# Substitutions in a minibinder against a DnaJ C-terminal domain protein

The target is a chaperone DnaJ C-terminal domain-containing protein from Pentapetalae.

Target sequence: MPGTIMVSVLEFMDLPLSSSTFIRASLGKIEYQVNDKGNLSFPLTSLRDDLIFQILDSEGNEISHTGVQIKLILEKGVLEDNFPLGGGHLRLKLQFILSDEERDRIRSLRQSALKKKHDELLSSSRE

Starting minibinder: SEDEDLDFEIEEKDGKTEITVTINGNTITFTFDDKTKKLTSIDASSNDESAIITAYAFVKSLL

Predicted starting complex, target first:
Amino acid sequence: MPGTIMVSVLEFMDLPLSSSTFIRASLGKIEYQVNDKGNLSFPLTSLRDDLIFQILDSEGNEISHTGVQIKLILEKGVLEDNFPLGGGHLRLKLQFILSDEERDRIRSLRQSALKKKHDELLSSSRE
Amino acid sequence: SEDEDLDFEIEEKDGKTEITVTINGNTITFTFDDKTKKLTSIDASSNDESAIITAYAFVKSLL
């Protein structure tokens, strides 16, 4: 398993929340209802999916949504920011956590690939 | 060999950087905007998400 997207819900700011509205967090087929501040974990299964937060009414109609590209989370490593939603904001901390196995594999691949590229350059320069 | 046999090429042109990784029979091209440093596209020969994530982490280790 390559890793997970860890989502920390830090703060709700000026959101139109009531007993008849709720927040849903989703990535691919995994969904959570967000009732309070806390941590959510999503397995990373696709780089093409977006992390989506929605405000829904009691009938399930979407009032508002915001999306975060998984690619951006990977690029930043750790992203903490305010995300607009429903005329207010969510404060989120987002991070991708590589598995230890994948981290070790990448280290080995980098060493091997760089050595191979270095050897290719030395061979070419002797022409 | 399979997991340990990775090749890459880098091409810079027209304000973009394309890094093409070949790993385990997968060819994945990552395109970055040179000004913003943002990833703008991923073009993969397959839907092997594990290979794509490994290639991405490898590319980030170069930058």

Every structure and outcome here comes from computational prediction, with no assay behind it.

## 1. Ala44→Tyr and Ile52→Arg

Binder Ala44, in the fourth strand, has no consistent target contact, while Ile52, in the helix, rests against target Leu47. Under these two substitutions, predicted affinity for the target goes down sharply, and the starting design stays.

The model cannot place the mutant reliably. Tyrosine may crowd the binder's fold, or arginine may fit poorly beside Leu47, but the effects cannot be separated.

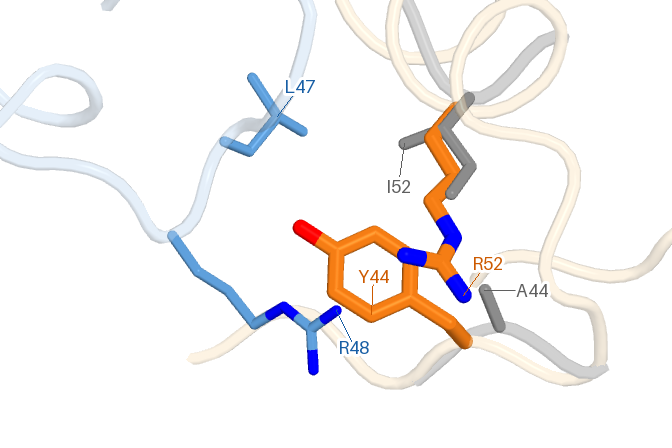
Ile52→Arg and Ala44→Tyr with target Leu47 and Arg48, with old side chains in gray, new ones in orange and target residues in blue. Only one of the repeated predictions is pictured each time, with dashes for its possible hydrogen bonds; the description keeps to bonds found in a majority of the models.

## 2. Leu39→Ala and Thr54→His

Binder Leu39, in a loop, grazes target Lys71 and Glu75, and helical Thr54 hydrogen-bonds to target Glu102. When you put alanine and histidine at these positions, predicted affinity falls steeply. Neither is kept.

No dependable pose emerges. An imidazole ring may be unable to reproduce the bond made by threonine's compact hydroxyl, though trimming the leucine could also matter.

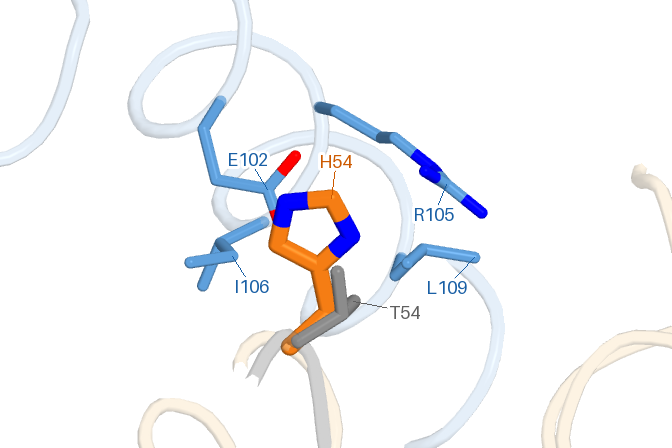
Thr54→His, laid onto the earlier pose, with target Glu102, Arg105, Ile106 and Leu109.

## 3. Lys37→His and Ile53→Glu

Binder Lys37 is a loop residue with no lasting target contact. Ile53, in the helix, nestles against target Pro2, Leu44 and Leu47. Swap in histidine and glutamate and the design ends up a much weaker binder in the model, so both are dropped.

The pose becomes uncertain. Glutamate is the likelier cause, since a carboxylate in this hydrophobic patch would give up water without gaining a charged partner.

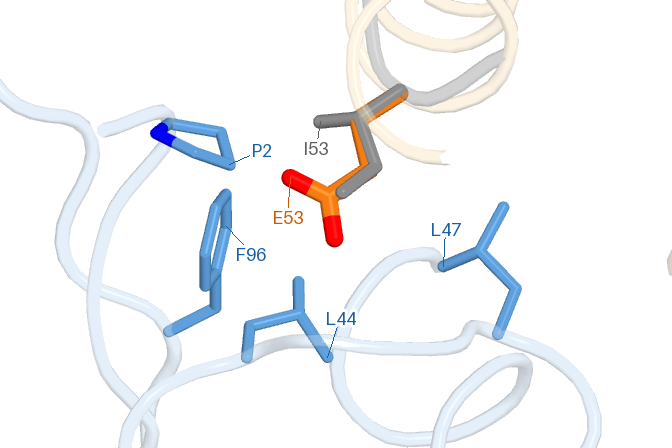
Ile53→Glu, laid onto the earlier pose, with target Pro2, Leu44, Leu47 and Phe96.

## 4. Lys38→Arg and Ser61→Thr

Binder Lys38, in a loop, only brushes target Glu75. Ser61, late in the helix, makes a backbone hydrogen bond with target Arg110. For this pair, the model expects binding to rise, and the mutant becomes the best design so far.

Arg38 lies against Glu75 and forms a salt bridge with it. Thr61 keeps the backbone bond and adds side-chain hydrogen bonding and packing with Arg110. The broader guanidinium and the extra methyl group could each contribute.

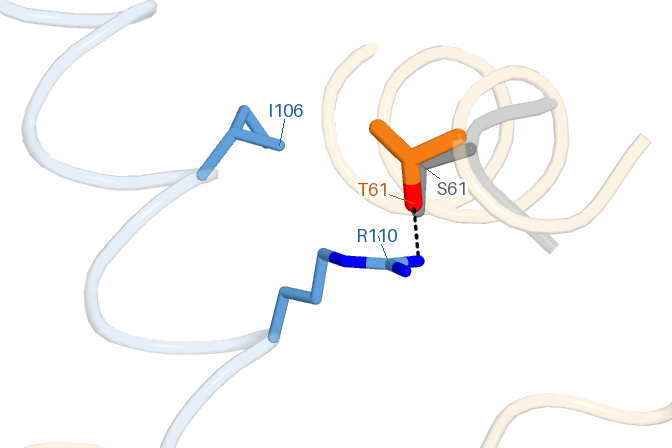
Ser61→Thr with target Ile106 and Arg110.

## 5. Glu9→Asp and Leu39→Arg

Binder Glu9, in the first strand, forms a salt bridge with target Lys117, and the backbone of Leu39 now hydrogen-bonds to target Glu75. Under these substitutions, computed affinity goes down, and mutant 4 stays ahead.

The shorter Asp9 hardly reaches Lys117, and Arg39 has no stable contact despite the nearby acid. Packing also shifts, with binder Ile53 trading target Leu44 for Phe96. The lost polar contacts may outweigh the new packing.

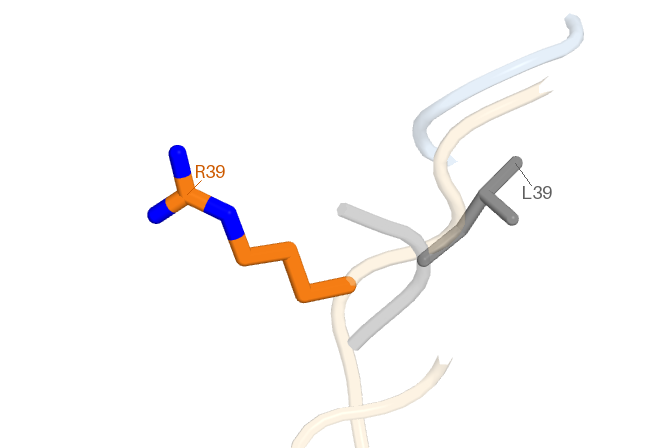
Leu39→Arg, with the old binder laid onto the new pose and no target residue near enough to draw.

## 6. Tyr56→His and Thr61→Ile

In the binder's helix, Tyr56 leans on target Leu74, and Thr61 both packs against and hydrogen-bonds to target Arg110. When you put in histidine and isoleucine, predicted affinity falls a long way. Mutant 4 is retained.

The model finds no convincing pose. Histidine offers Leu74 a smaller, more polar ring, and isoleucine lacks the hydroxyl that bonded to Arg110. Either loss could be responsible.

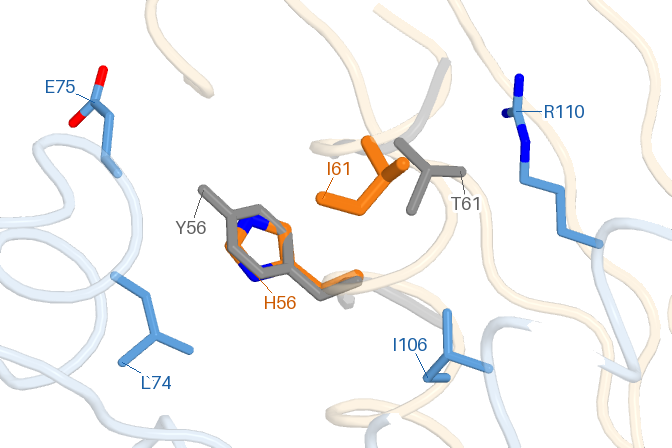
Thr61→Ile and Tyr56→His, laid onto the earlier pose, with target Leu74, Glu75, Ile106 and Arg110.

## 7. Ile52→Lys and Tyr56→Phe

Binder Ile52 now only skims target Leu47 and Arg48, while Tyr56 still sits against target Leu74. Swap in lysine and phenylalanine and the design ends up a stronger predicted binder. Both carry forward in the new best design so far.

Lys52 remains marginal, just touching Leu47. Phe56 packs against target Glu75 as well as Leu74, suggesting that the ring settles better without its hydroxyl.

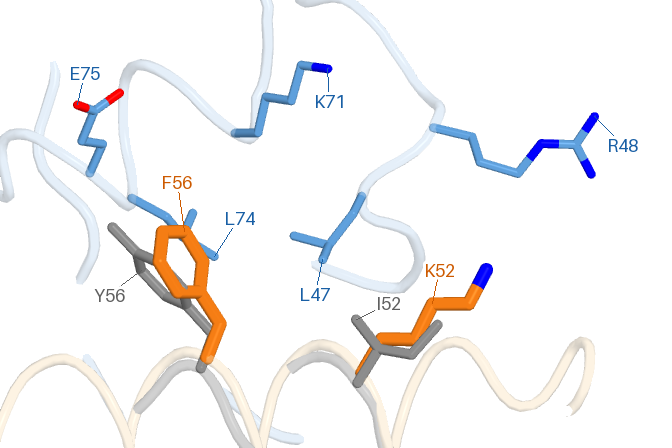
Tyr56→Phe and Ile52→Lys with target Leu47, Arg48, Lys71, Leu74 and Glu75.

## 8. Asp5→Trp and Thr54→Glu

Binder Asp5, in the N-terminal loop, forms a salt bridge with target Lys116. Thr54 rests on target Glu102 and hydrogen-bonds to it and to Arg105. For these substitutions, the model expects binding to fall sharply, leaving mutant 7 in place.

Trp5 merely grazes target Leu109. Glu54 pairs with Arg105 and packs against target Ile106, but the pose shifts and binder Arg38 loses target Glu75. Placing an acid beside Glu102 may help push the binder out of position.

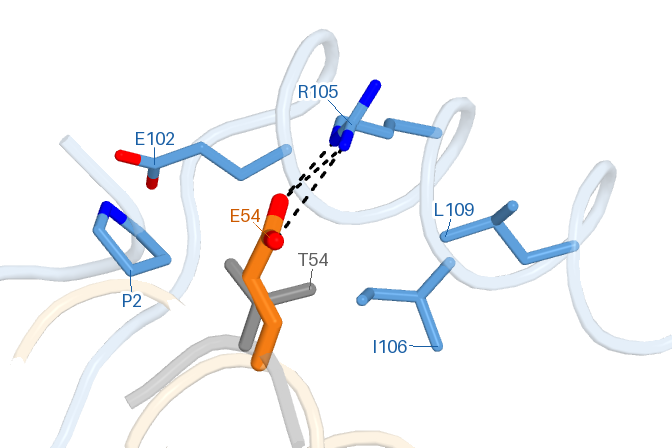
Thr54→Glu with target Pro2, Glu102, Arg105, Ile106 and Leu109.

## 9. Asp5→Glu and Lys52→Ile

Binder Asp5 pairs with target Lys116, and Lys52 makes glancing contact with target Leu47. Under these substitutions, predicted affinity holds roughly steady, and mutant 7 is kept.

Glu5 preserves the salt bridge and Ile52 is just as peripheral, although binder Glu49 loses a hydrogen bond to target Ser46. Restoring isoleucine at no apparent cost hints that Phe56 supplied the gain in mutant 7.

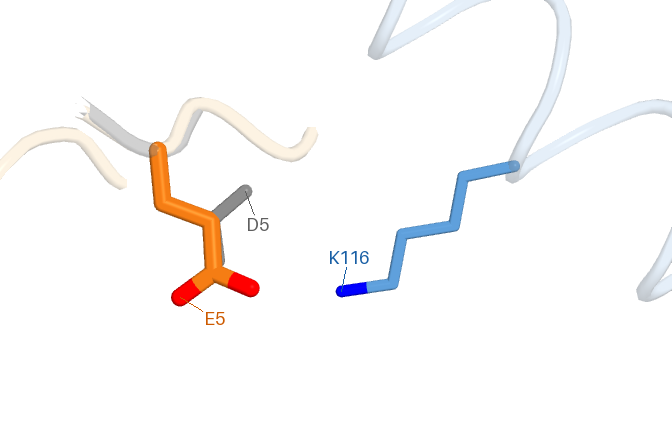
Asp5→Glu with target Lys116.

## 10. Glu4→Trp and Phe8→Pro

Binder Glu4, in the N-terminal loop, lies against target Arg105 in a salt bridge. Phe8, in the first strand, covers target Ala113, Leu114 and Lys117, and its backbone hydrogen-bonds to Lys117. When you put in tryptophan and proline, predicted affinity falls heavily. Both are discarded.

No trustworthy pose remains. Tryptophan removes a complementary charge, while proline removes the aromatic ring and probably distorts the strand.

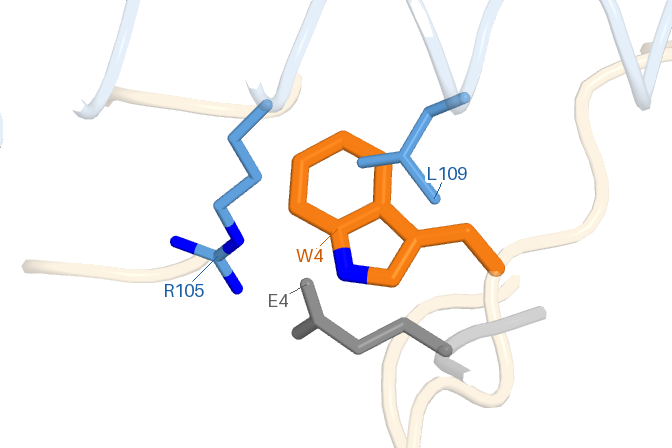
Glu4→Trp, laid onto the earlier pose, with target Arg105 and Leu109.

## 11. Glu4→Asp and Phe56→Tyr

Binder Glu4 pairs with target Arg105, and Phe56 packs against target Leu74 and Glu75. Swap in aspartate and tyrosine and the design ends up a weaker binder by prediction, so mutant 7 remains.

Asp4 keeps the salt bridge and adds packing with target Leu109. Tyr56 hydrogen-bonds to the backbone of Leu74 and Glu75 but stops packing against Glu75, and binder Lys60 loses its own bond to that backbone. The hydroxyl may simply displace an existing partner.

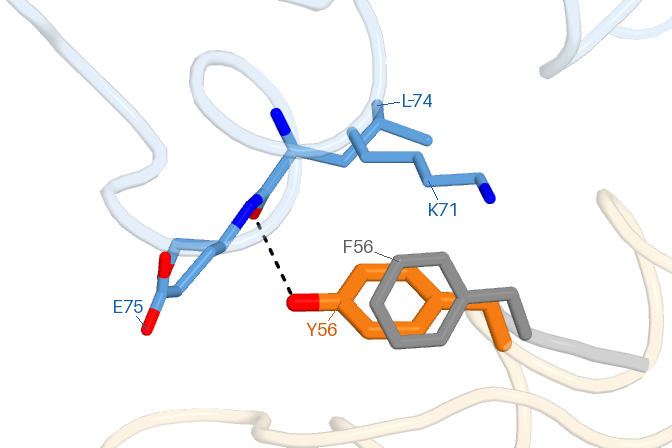
Phe56→Tyr with target Lys71, Leu74 and Glu75.

## 12. Leu6→Phe and Thr54→Ile

Binder Leu6, in the first strand, touches target Leu109 and makes a backbone hydrogen bond with Lys116. Thr54 hydrogen-bonds to target Glu102 and Arg105. For this pair, the model expects binding to fall, and neither substitution is adopted.

Phe6 packs against target Leu109 and Ala113, and Ile54 against Glu102 and Ile106. However, the hydrogen bonds at both positions vanish, along with the salt bridge from binder Asp5 to Lys116. Extra nonpolar contact seems a poor trade here.

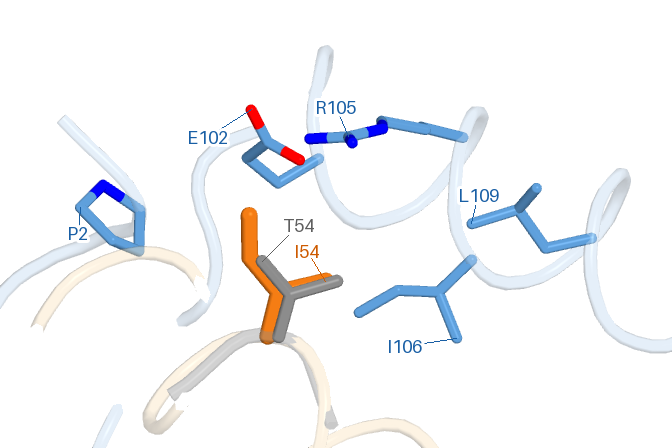
Thr54→Ile with target Pro2, Glu102, Arg105, Ile106 and Leu109.

## 13. Leu6→Gly and Glu9→Leu

In the binder's first strand, Leu6 contacts target Leu109 and Lys116, and Glu9 pairs with target Lys117. Under these substitutions, modelled affinity holds about steady. Mutant 7 stays the best design so far.

Gly6 scarcely touches the target and Leu9 has no regular partner. Binder Asp5 switches from Lys116 to target Arg105, replacing Glu4, while Asn24 gains a hydrogen bond to Arg105 and Ile53 reaches target Phe96. This rearrangement may offset the losses.

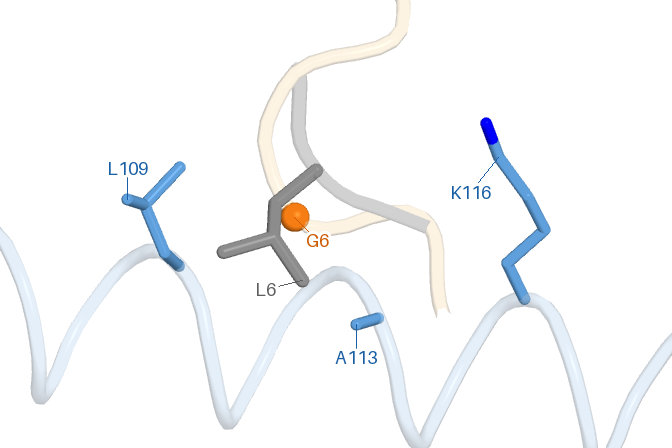
Leu6→Gly with target Leu109, Ala113 and Lys116.

## 14. Glu4→Asp and Ser50→Asn

Binder Glu4 forms its salt bridge with target Arg105, and Ser50, early in the helix, lightly touches target Pro2. When you put in aspartate and asparagine, predicted affinity rises. This mutant becomes the best design so far.

Asp4 retains Arg105 and adds target Leu109, while the larger Asn50 packs against Pro2. Binder Ile42 also gains target Lys71, and Phe56 gains Leu47, suggesting a snugger fit overall. Asp4 made the same contacts in mutant 11, which points to Tyr56 as the liability there.

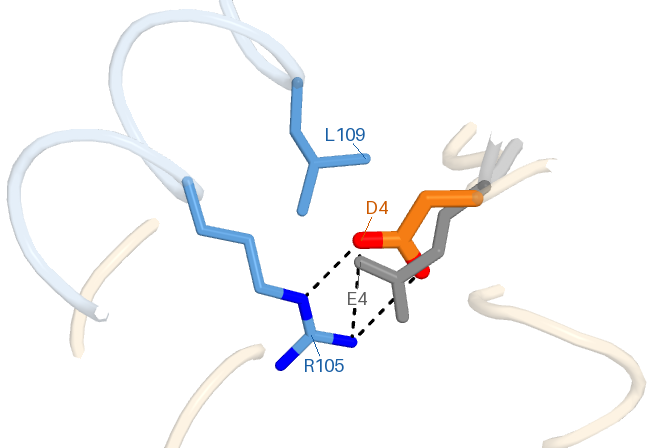
Glu4→Asp with target Arg105 and Leu109.

## 15. Ile42→Glu and Asn50→Arg

Binder Ile42, in the fourth strand, packs against target Lys71, and Asn50 against target Pro2. Swap in glutamate and arginine and the design ends up a weaker predicted binder. Mutant 14 stands.

Glu42 finds no steady partner. Arg50 keeps Pro2 and pairs with target Glu102, but sits near the like charge of Arg105. Binder Ser41 gains hydrogen bonds, while Arg38 loses target Glu75 and Asp4 loses Leu109. Repulsion and lost contacts plausibly cancel more than the new bonds provide.

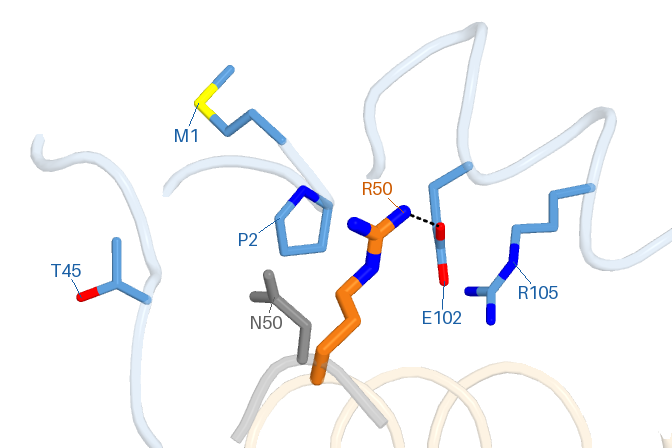
Asn50→Arg with target Met1, Pro2, Thr45, Glu102 and Arg105.

## 16. Asp4→Tyr and Phe56→Gln

Binder Asp4 engages target Arg105 and Leu109, while Phe56 spans target Leu47, Leu74 and Glu75. For these substitutions, the model expects binding to fall drastically, and both are set aside.

The mutant has no reliable pose. As in mutants 10 and 6, an aromatic at position 4 and a polar replacement at 56 accompany a collapse, probably through lost charge pairing, lost hydrophobic packing or both.

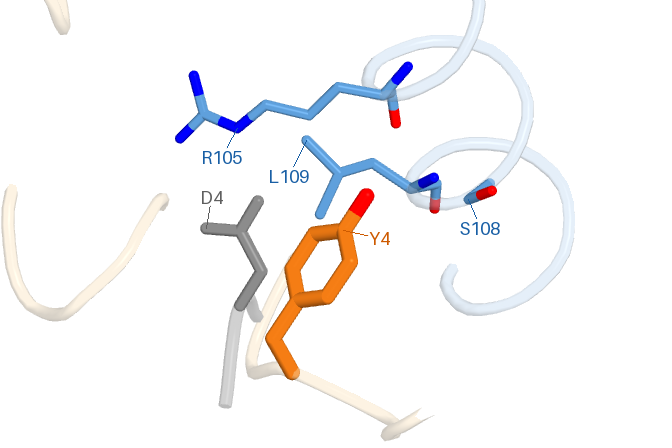
Asp4→Tyr, laid onto the earlier pose, with target Arg105, Ser108 and Leu109.

## 17. Phe8→Trp and Ile23→Tyr

Binder Phe8 lies across target Ala113, Leu114 and Lys117. Ile23, in the second strand, just brushes target Arg105 and Leu109. Under these substitutions, predicted affinity goes down, so mutant 14 is kept.

Trp8 holds on to Lys117 but leaves Ala113 and Leu114. Tyr23 packs against Leu109, while binder Thr54 loses its bond to Arg105. The indole may be too large to sit where the phenyl ring did.

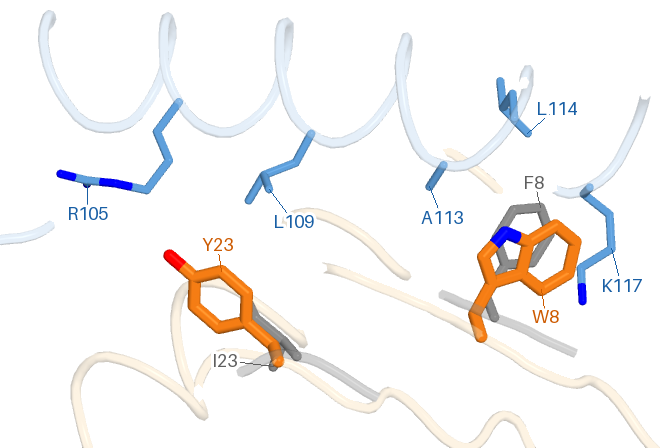
Phe8→Trp and Ile23→Tyr with target Arg105, Leu109, Ala113, Leu114 and Lys117.

## 18. Leu6→Met and Asn24→Ile

Binder Leu6 packs against target Leu109 and bonds through its backbone to Lys116. Asn24, in a loop, grazes target Arg105. When you put in methionine and isoleucine, computed affinity falls steeply. Neither is carried forward.

Met6 keeps Leu109 but loses the backbone bond, and Ile24 makes no consistent contact. Binder Asp4 and Asp5 both lose their salt bridges. Glycine at position 6 was tolerated in mutant 13, so the loosened acidic loop is a likelier explanation than any need for leucine itself.

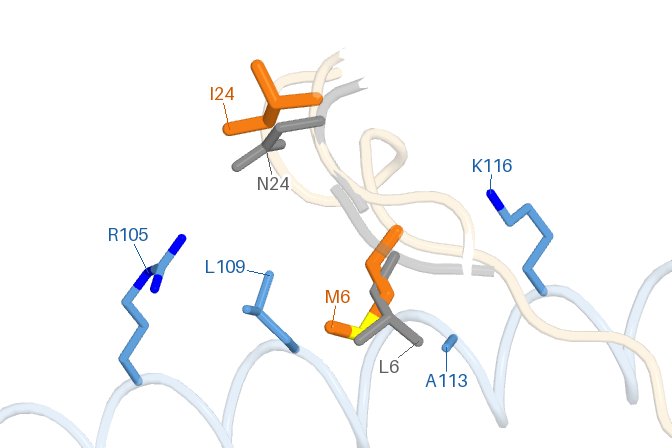
Leu6→Met and Asn24→Ile with target Arg105, Leu109, Ala113 and Lys116.

## 19. Glu9→Asp and Ile53→Met

Binder Glu9 pairs with target Lys117, and Ile53 sits among target Pro2, Leu44, Thr45 and Leu47. Swap in aspartate and methionine and the design ends up a far weaker binder in the prediction. Both are rejected.

The new residues keep the same partners, so their own contacts do not explain the drop. Elsewhere, packing is lost between binder Leu39 and target Glu75, Asn50 and Pro2, and Phe56 and Leu47. Methionine may seat the helix differently.

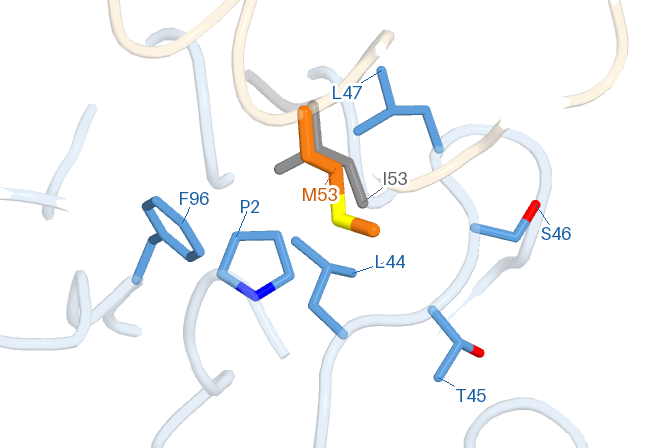
Ile53→Met with target Pro2, Leu44, Thr45, Ser46, Leu47 and Phe96.

## The best design overall

Mutant 14 is the best design, with a confidently modelled interface and much stronger predicted binding than the start. It carries Glu4→Asp, Lys38→Arg, Ser50→Asn, Ile52→Lys, Tyr56→Phe and Ser61→Thr.

Final sequence: SEDDDLDFEIEEKDGKTEITVTINGNTITFTFDDKTKRLTSIDASSNDENAKITAFAFVKTLL

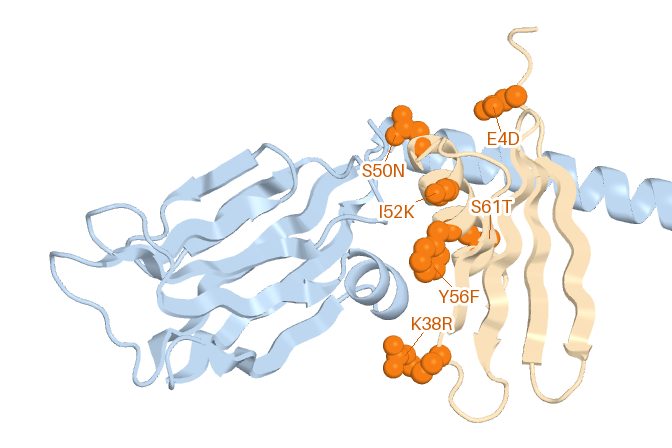
The final complex, with the target in pale blue, the binder in pale orange and side chains that differ from the start as orange spheres.

## What this target wants from a binder

Because substitutions came in pairs, preferences at single positions are inferences. The predictions favor a binder helix with a branched hydrophobe, Ile53, against target Pro2, Leu44 and Leu47, and a plain aromatic ring, Phe56, against Leu47, Leu74 and Glu75. Small hydroxyl-bearing side chains suit its polar contacts: Thr54 for target Glu102 and Arg105, and Thr61 for Arg110. A modest Asn50 fits against target Pro2, while position 52 accepts lysine or isoleucine.

Outside the helix, the predictions favor Phe8 over target Ala113, Leu114 and Lys117, and Arg38 opposite Glu75, with Leu39 and Ile42 packing nearby. Acidic residues at binder positions 4, 5 and 9 complement target Arg105, Lys116 and Lys117, although the pairings at 5 and 9 can be lost when other contacts form.

The predictions discourage large aromatics in the acidic loop, proline or tryptophan at position 8, glutamate or methionine at 53, polar groups at 56, and replacing either helical threonine. New salt bridges and extra packing tend not to pay when they displace contacts the binder already makes.